Scientist: The target is an NTP transferase domain-containing protein from a Bacilli bacterium, and the binder is a 78-residue minibinder.

Target sequence: MVYAIIMASGKSHRMGTNKLLLPLRGRLLITYTFEVVKNSNFTKRLLISDDEIILNLGKEWGLEVLYNPKSHLGQSESIKLGIKHASDALGYAFVPSDQPLLDVETVNGLIDLFKTHPDKLIVPRYKDNWGSPTIFAKRFFPELMALEGDIGGRPILQKHQEDIVFYEVKNPMLLKDIDTTEDYEYMKNYLKLMK

Starting binder: MITVTATFRDPDGDEVVYQYTRPKRRIPAAVVDDAGDIRIVREVDPDDDAGEGTATVRFTAEDGTLLAEVELRFTIDD

Backbone model:
């Protein structure tokens, strides 16, 4: 039983705008993540946000939505809220909201790898570059609950590298996120070429 | 109920229309701030029945480049 957790704050420090609601090839950026999560083999699918439009979009896509007015204070509050709300998972997958080319095959590959390593950390990788989503086994939940501030799961991955099972990704675009205006423009042009 | 229609447009001509409904109740004002967050610039007080309204929110990069524009339209359904 792997539960998806999508953390979608309405603010972005790097772009100065809510990048998740930017249009991208006739759709809002966040809906690419919603589609992948809806169609992947998760048992539960949680969306945590402080943004009314994002929450209503998530409902329309069949996600279970959690309002967190403290989302802007840091990732750790959203992580803990999701775990408390759905505490019976065998693993949590933290699915990034800004990787529009992530696909179902990759996500299901991560889930399948977790099923054969249910006490491990599952991390997708292209060469030496670690990506997302990541799956955390149940034994790491106390450390997730102990996080504070604007800290996600990365310190846990760094502390427990010997417990990581990597999923090798052949196309780095599957792991490409949109963090800057340049990333957004690059992705718009990239999608135009795919037609 | 209040119907919210959000129309997202970018300079390249892409347009996305999203519509949803919400309970007719007092809502903390969504305001446009310097960070470019989507904000409802008009509070709706369901007891006052102030009527329908529109607001426009601009998504700009830190250098001022327009990335997208959102028109929010509120329709009050009694």
């Amino acid at each position: 039983m792997v539960y998806a957790i999508i953390m979608a704050s309405g603010k972005s420090h790097r772009m100065g705008t809510n990048k998740l609601l930017l249009p991208l090839r006739g759709r809002l950026l966040i809906t690419y993540t919603f589609e992948v999560v809806k169609n992947s083999n998760f048992t539960k699918r949680l969306l945590i946000s402080d943004d009314e439009i994002i929450l209503n979009l998530g409902k329309e896509w069949g996600l279970e939505v959690l309002y967190n007015p403290k989302s802007h204070l840091g990732q750790s509050e959203s992580i803990k809220l999701g775990i408390k709300h759905a505490s019976d998972a065998l693993g949590y997958a933290f699915v990034p909201s800004d990787q529009p080319l992530l696909d179902v095959e990759t996500v299901n590959g991560l889930i399948d790898l977790f099923k054969t390593h249910p006490d491990k950390l599952i991390v997708p990788r292209y060469k030496d570059n670690w990506g997302s989503p990541t799956i955390f086994a149940k034994r790491f939940f106390p450390e997730l609950m102990a996080l504070e501030g604007d800290i996600g799961g990365r310190p846990i991955l760094q502390k427990h590298q010997e417990d990581i099972v990597f999923y090798e990704v052949k196309n780095p675009m599957l792991l490409k996120d949109i963090d800057t205006t340049e990333d957004y423009e690059y992705m718009k042009n990239y999608l135009k070429l795919m037609k | 109920m209040i119907t919210v229609t959000a129309t997202f447009r970018d300079p390249d001509g892409d347009e996305v229309v999203y519509q949803y409904t919400r309970p007719k109740r007092r809502i903390p004002a969504a305001v446009v701030d310097d960070a470019g967050d989507i904000r409802i610039v008009r509070e709706v007080d369901p007891d006052d029945d102030a009527g329908e309204g529109t607001a426009t929110v601009r998504f700009t990069a830190e250098d001022g480049t327009l990335l997208a524009e959102v028109e929010l339209r509120f329709t009050i359904d009694d």

Where does the binder sit?

Colleague: Its strands cover a patch of target helices and loops. The target offers hydrophobic Leu21, Leu22, Leu28 and Ile53, along with charged Glu52 and Lys188. All structures and changes in binding discussed here are computed, not measured.

Scientist: Will V16A let the binder engage the target more strongly?

Colleague: No, far less strongly, according to the prediction. Binder Val16, on strand 2, rests against target Gly26, Arg27 and Leu28. With alanine no reliable pose emerges, which suggests that valine's extra bulk matters.

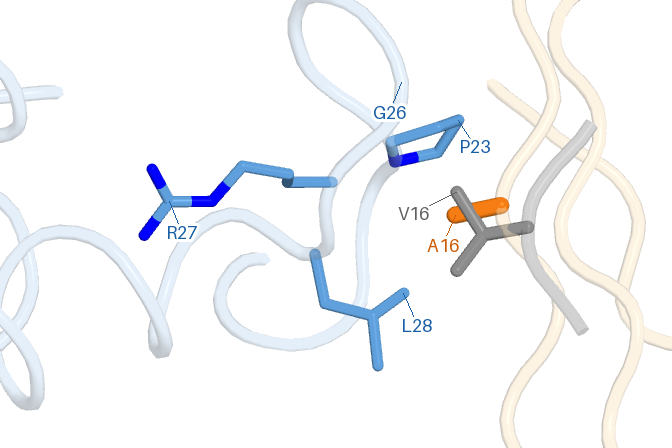
V16A beside target Pro23, Gly26, Arg27 and Leu28, with the old side chain gray, the new one orange and target residues blue. These views use one predicted model apiece and draw its polar contacts as dashes; some don't hold up in repeat predictions, and the text doesn't count them.

Scientist: What is the net effect of E62P?

Colleague: A net gain in predicted binding, making this the running best. Binder loop residue Glu62 only grazes the target from His13 to Gly16, whereas proline packs against Met15. Binder Asp14 also gains hydrogen bonds to the backbone of target Arg25 and Gly26. A rigid, nonpolar ring may suit this loop better than a flexible acid.

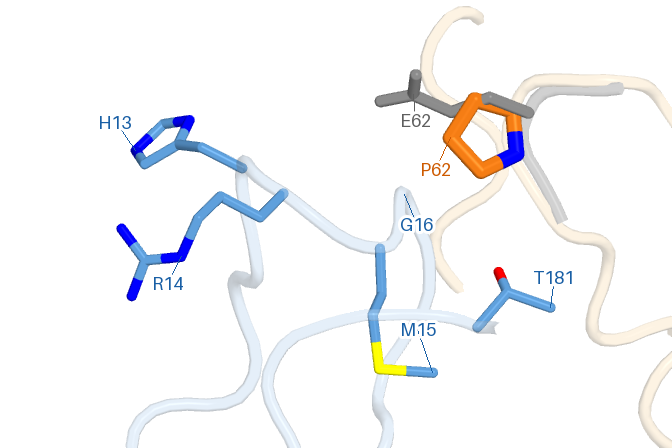
E62P with target His13 to Gly16 and Thr181.

Scientist: With Pro62 in place, how does V16A fare?

Colleague: It is predicted to fare far worse. Valine's contacts with target Gly26, Arg27 and Leu28 again give way to an uncertain placement, so the proline doesn't compensate.

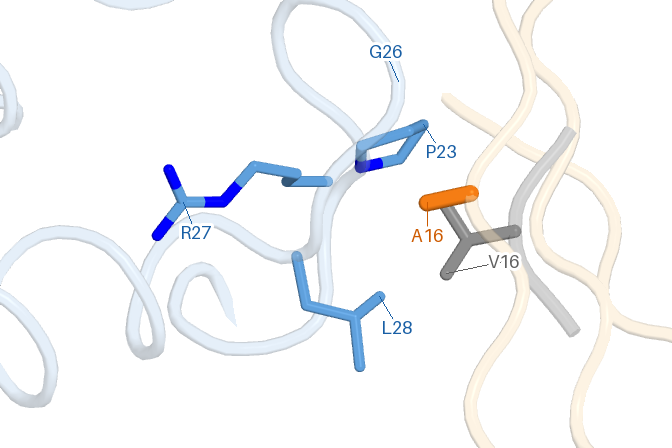
V16A near target Gly26, Arg27 and Leu28.

Scientist: Summarise the consequence of D33A.

Colleague: Greatly enhanced predicted binding, so Ala33 joins Pro62 in the running best. Asp33, on binder strand 3, has no stable target contact, and alanine just brushes target His13. The binder repositions, bringing its Val4, Val31 and Ala35 against target Met15, His13 and Lys19, respectively. Some contacts go, but so does a close approach of like charges, binder Asp12 and target Glu185. The benefit is probably indirect.

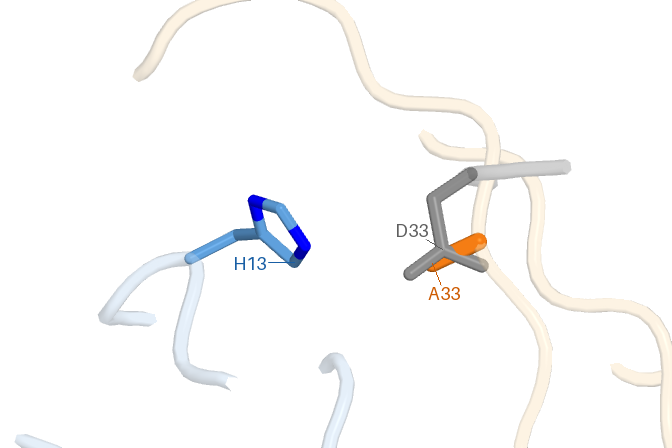
D33A near target His13, with the old binder overlaid on the new pose.

Scientist: How would R22M change engagement?

Colleague: It sharply weakens modelled engagement. Arg22, on binder strand 2, forms a salt bridge with target Glu52. Methionine touches Glu52 and Asn56 but cannot pair with a charge. The pose shifts, and binder Phe8 and Val16 lose target Leu21 and Leu28, respectively, so the bridge may help hold the sheet in place.

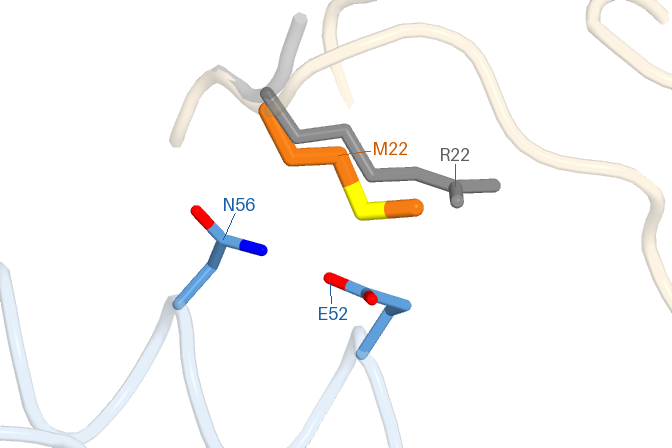
R22M with target Glu52 and Asn56, the old binder overlaid on the new pose.

Scientist: Is V16A a gain-of-affinity substitution now that Ala33 is present?

Colleague: No, predicted affinity falls steeply. This time there is a pose to inspect: alanine still reaches target Leu28, but not Gly26 or Arg27, and binder Tyr18 loses target Ile53. Alanine seems too small in every background tried.

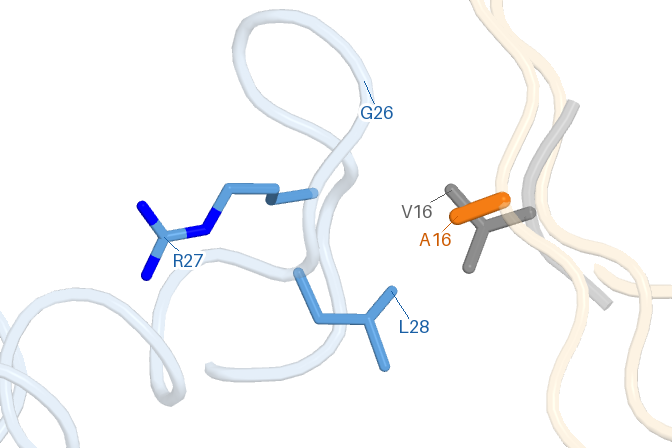
V16A alongside target Gly26, Arg27 and Leu28.

Scientist: Will R42N+L67T make the binder engage more strongly?

Colleague: No, it is expected to engage far less strongly. Arg42, on binder strand 4, hydrogen-bonds to the backbone of target His13 and Met15 and lies against Thr17. Binder Leu67, on strand 6, meets target Thr181 and Tyr184. Neither shorter replacement holds a contact, and the binder moves. Either substitution could be responsible.

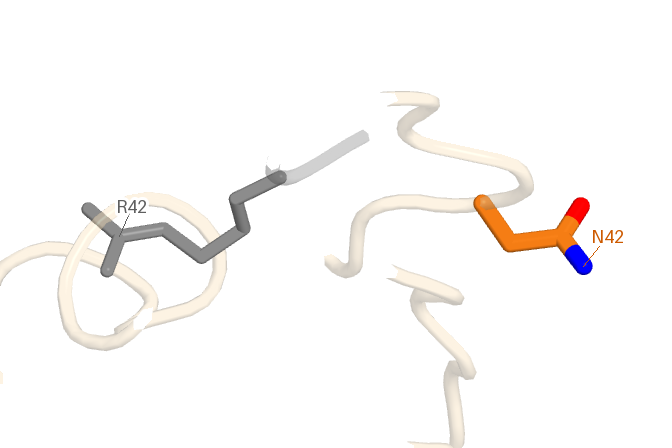
R42N, with the old binder overlaid on the new pose and no target residue near enough to draw.

Scientist: What is the net effect of F8H+I38A?

Colleague: A large net loss in computed binding. Phe8, on binder strand 1, nestles against target Leu21, Leu28 and Ile53, while Ile38, on strand 4, only skims target Leu22 and Thr181. The design has no dependable pose. Polar histidine may suit that hydrophobic patch poorly, but its effect can't be separated from alanine's.

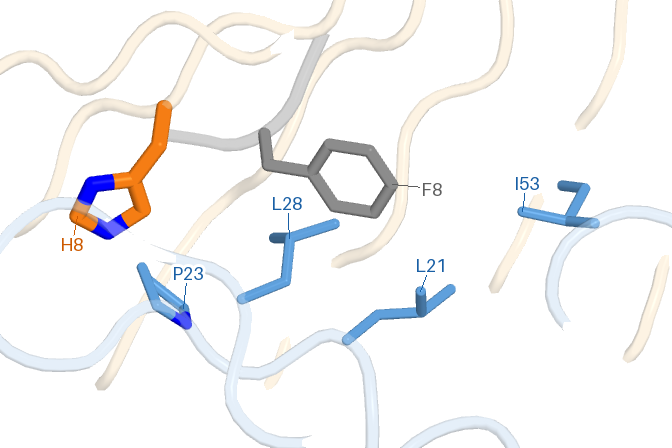
F8H among target Leu21, Pro23, Leu28 and Ile53.

Scientist: How does P23S fare against the running best?

Colleague: Far worse in the prediction. The binder's Pro23 lies in a loop with no lasting target contact, yet the serine design cannot be placed with confidence. Contacts don't explain this; perhaps proline maintains the loop's shape.

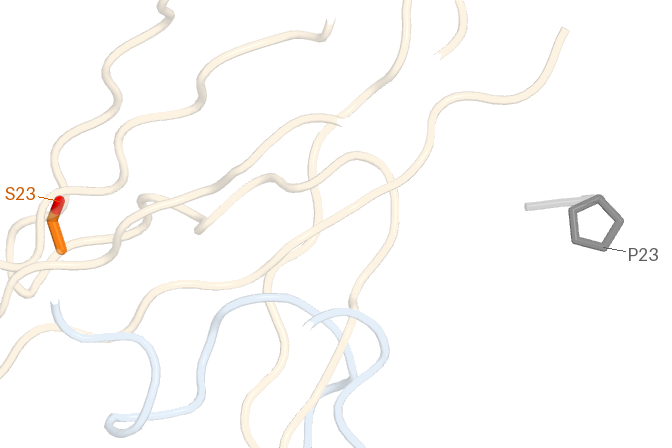
P23S overlaid on the earlier pose, with no target residue near enough to draw.

Scientist: Sum up what Q19R does to binding.

Colleague: Greatly reduced predicted binding. Gln19, on binder strand 2, makes no consistent target contact, and arginine scarcely reaches target Glu60. Binder Val4 loses target Met15, and binder Tyr18 loses its hydrogen bond to target Leu57's backbone. These changes don't clearly account for so large a drop.

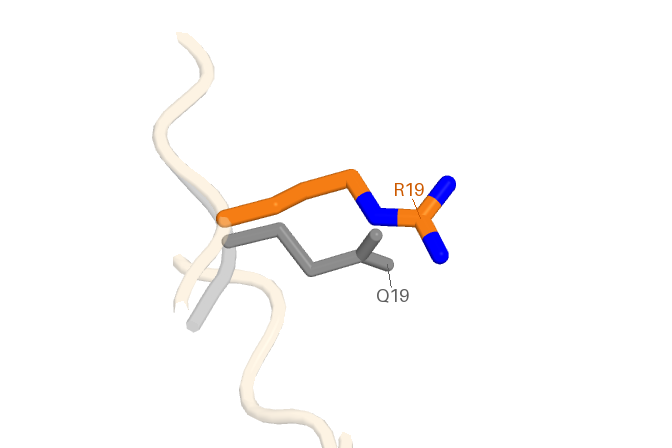
Q19R, with no target residue near enough to draw.

Scientist: How would F8W alter engagement?

Colleague: It is predicted to weaken engagement greatly. Phenylalanine fits against target Leu21, Leu28 and Ile53, but tryptophan yields no convincing pose. Aromatic character alone seems insufficient, and the larger ring system may not fit.

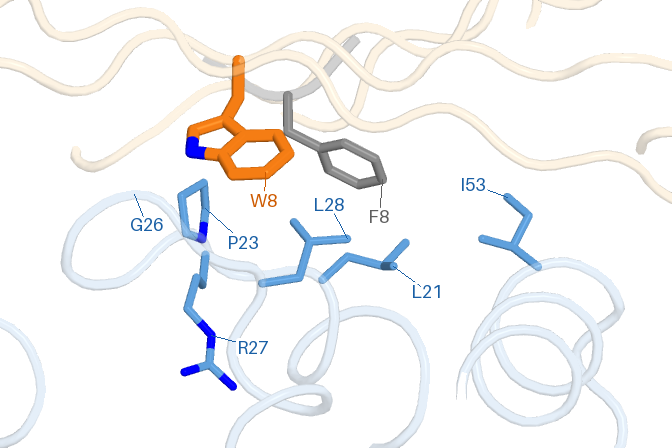
F8W with target residues including Leu21, Leu28 and Ile53.

Scientist: Does Y20A raise affinity?

Colleague: No, computed affinity drops sharply. Tyr20, on binder strand 2, hydrogen-bonds to target Glu52 and lies across Glu52, Ile53 and Asn56. Alanine removes both ring and hydroxyl, leaving no reliable pose and no way to tell which matters more.

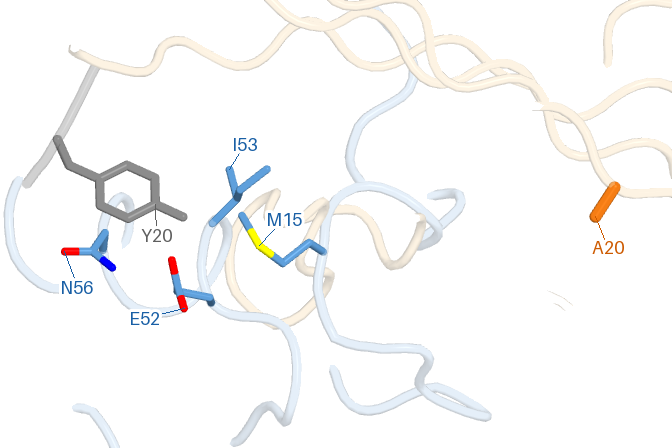
Y20A overlaid on the earlier pose, with target Met15, Glu52, Ile53 and Asn56.

Scientist: Will R42D+A68Y let the binder hold on more strongly?

Colleague: No, far less strongly, as modelled. On binder strand 6, Ala68 touches target Pro23; tyrosine adds Leu21, Leu22 and a hydrogen bond to Asn18's backbone. But binder Asp42 loses arginine's hold on target His13, Met15 and Thr17, and the pose shifts. That loss may outweigh the additions, or tyrosine may itself displace the binder.

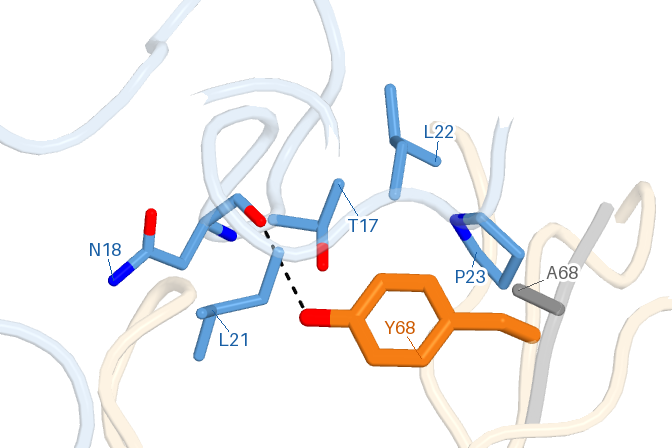
A68Y with target Thr17, Asn18, Leu21, Leu22 and Pro23.

Scientist: What is the net effect of R42Q+V70S?

Colleague: A large predicted loss in binding. Binder Gln42 still touches target Thr17 but lacks the backbone hydrogen bonds to His13 and Met15. On binder strand 6, Ser70 gives up valine's faint contact with target Gly16. Arginine's reach and hydrogen-bond donors look valuable, although each replacement comes with another substitution.

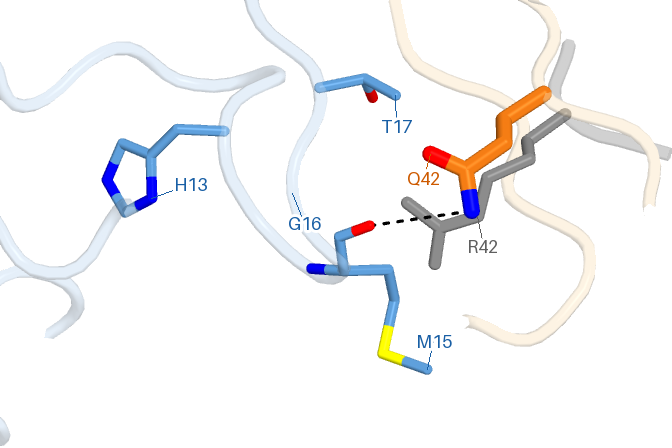
R42Q beside target His13, Met15, Gly16 and Thr17.

Scientist: How does F8R fare?

Colleague: Far worse, by prediction, with no trustworthy pose. Putting a charge where phenylalanine meets target Leu21, Leu28 and Ile53 is probably costly, since those side chains offer it no partner.

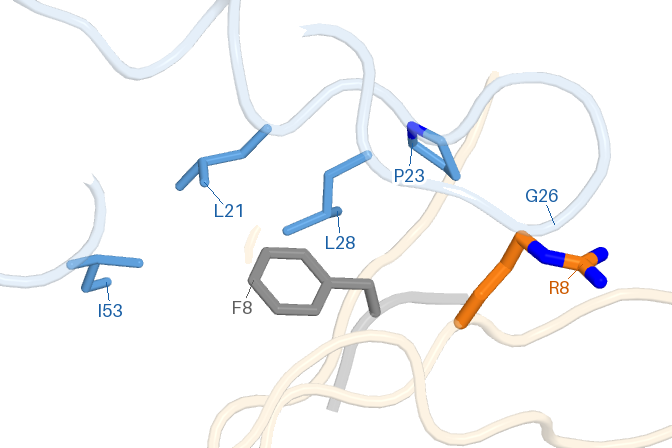
F8R with target residues including Leu21, Leu28 and Ile53.

Scientist: Summarise the consequence of F8M+L67F.

Colleague: Much reduced modelled binding. Binder Met8 keeps target Leu28 but trades Leu21 and Ile53 for Pro23, Gly26 and Arg27. Binder Phe67 retains target Thr181 and Tyr184 and adds Leu22. As the pose changes, binder Val16 loses target Leu28 and binder Tyr18 loses target Asn56. Shape apparently matters even among hydrophobic residues, though neither substitution is isolated.

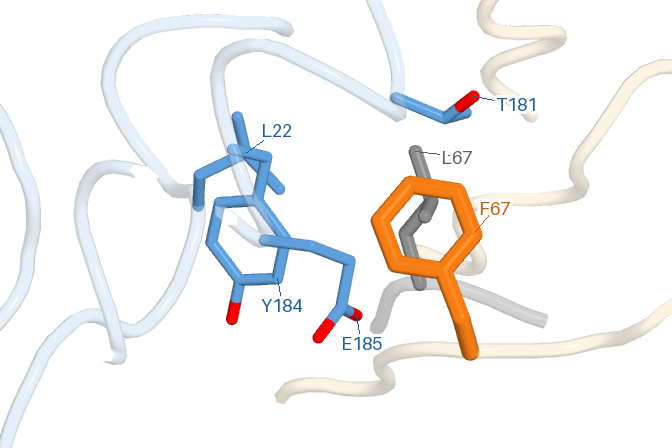
L67F with target Leu22, Thr181, Tyr184 and Glu185.

Scientist: How would F8K change engagement?

Colleague: It greatly weakens predicted engagement. Like arginine, lysine leaves the pose uncertain, consistent with target Leu21, Leu28 and Ile53 preferring phenylalanine's nonpolar ring to a charged chain.

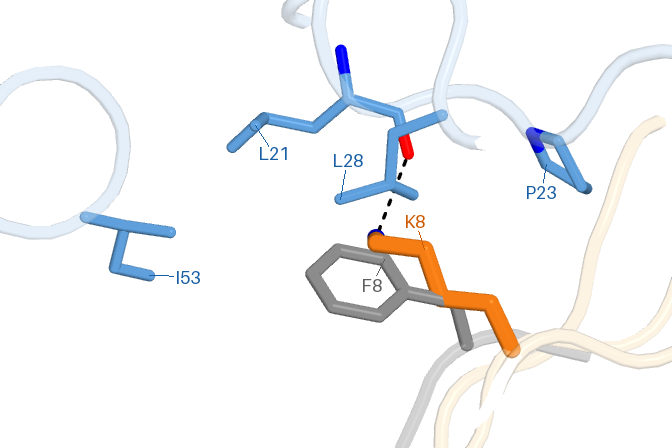
F8K among target Leu21, Pro23, Leu28 and Ile53.

Scientist: Is Y18F+Q19R a gain-of-affinity pair?

Colleague: Yes, predicted affinity improves, and both substitutions are kept. On binder strand 2, Phe18 preserves tyrosine's packing against target Ile53, Asn56, Leu57 and Glu60, without the hydrogen bonds to the Asn56 and Leu57 backbone. Binder Arg19 holds no target contact, and binder Val4 loses target Met15. Since Q19R alone fares far worse, Y18F appears helpful, at least beside Arg19. The contacts don't show why; perhaps the hydroxyl's bonds fail to repay the cost of shedding water.

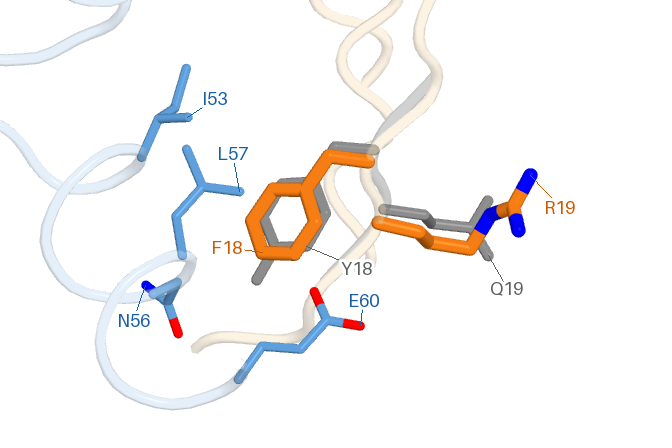
Y18F+Q19R with target Ile53, Asn56, Leu57 and Glu60.

Scientist: Which design is best overall?

Colleague: Y18F+Q19R+D33A+E62P, which has a confidently modelled interface and is predicted to bind far better than the start.

Its sequence: MITVTATFRDPDGDEVVFRYTRPKRRIPAAVVADAGDIRIVREVDPDDDAGEGTATVRFTAPDGTLLAEVELRFTIDD

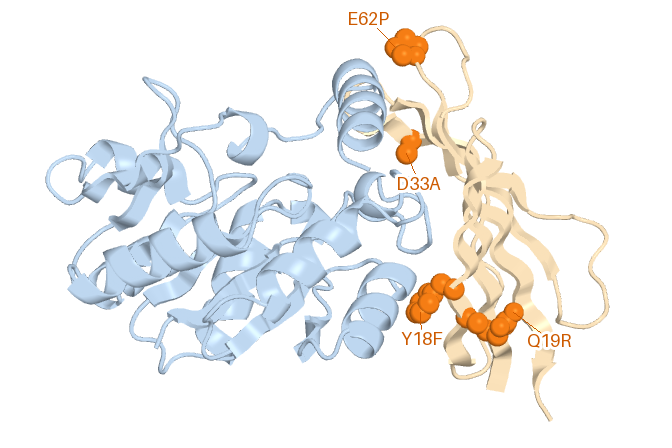
The whole final complex, with the target pale blue, the binder pale orange and the substituted side chains as orange spheres.

Scientist: What does this target want from a binder?

Colleague: The predictions favor closely fitted hydrophobic side chains: binder Phe8 against target Leu21 and Leu28, Val16 against target Arg27 and Leu28, and Phe18 and Tyr20 along the target helix bearing Ile53. Around these, they favor binder Arg22 pairing with target Glu52 and, less certainly, Arg42 reaching the target backbone at His13 and Met15 and Leu67 meeting target Tyr184. Binder Asp10 and Asp12 pair with target Lys188, though neither is varied. Binder Ala33, Pro23 and Pro62 may help by setting shape or pose, with Pro62 ending up against target Thr181.

They disfavor charge or extra bulk at binder position 8, trimming positions 16 or 20 to alanine, replacing Arg22 with neutral methionine, and Q19R without Y18F. Added contacts are no guarantee of better predicted binding when established ones are lost.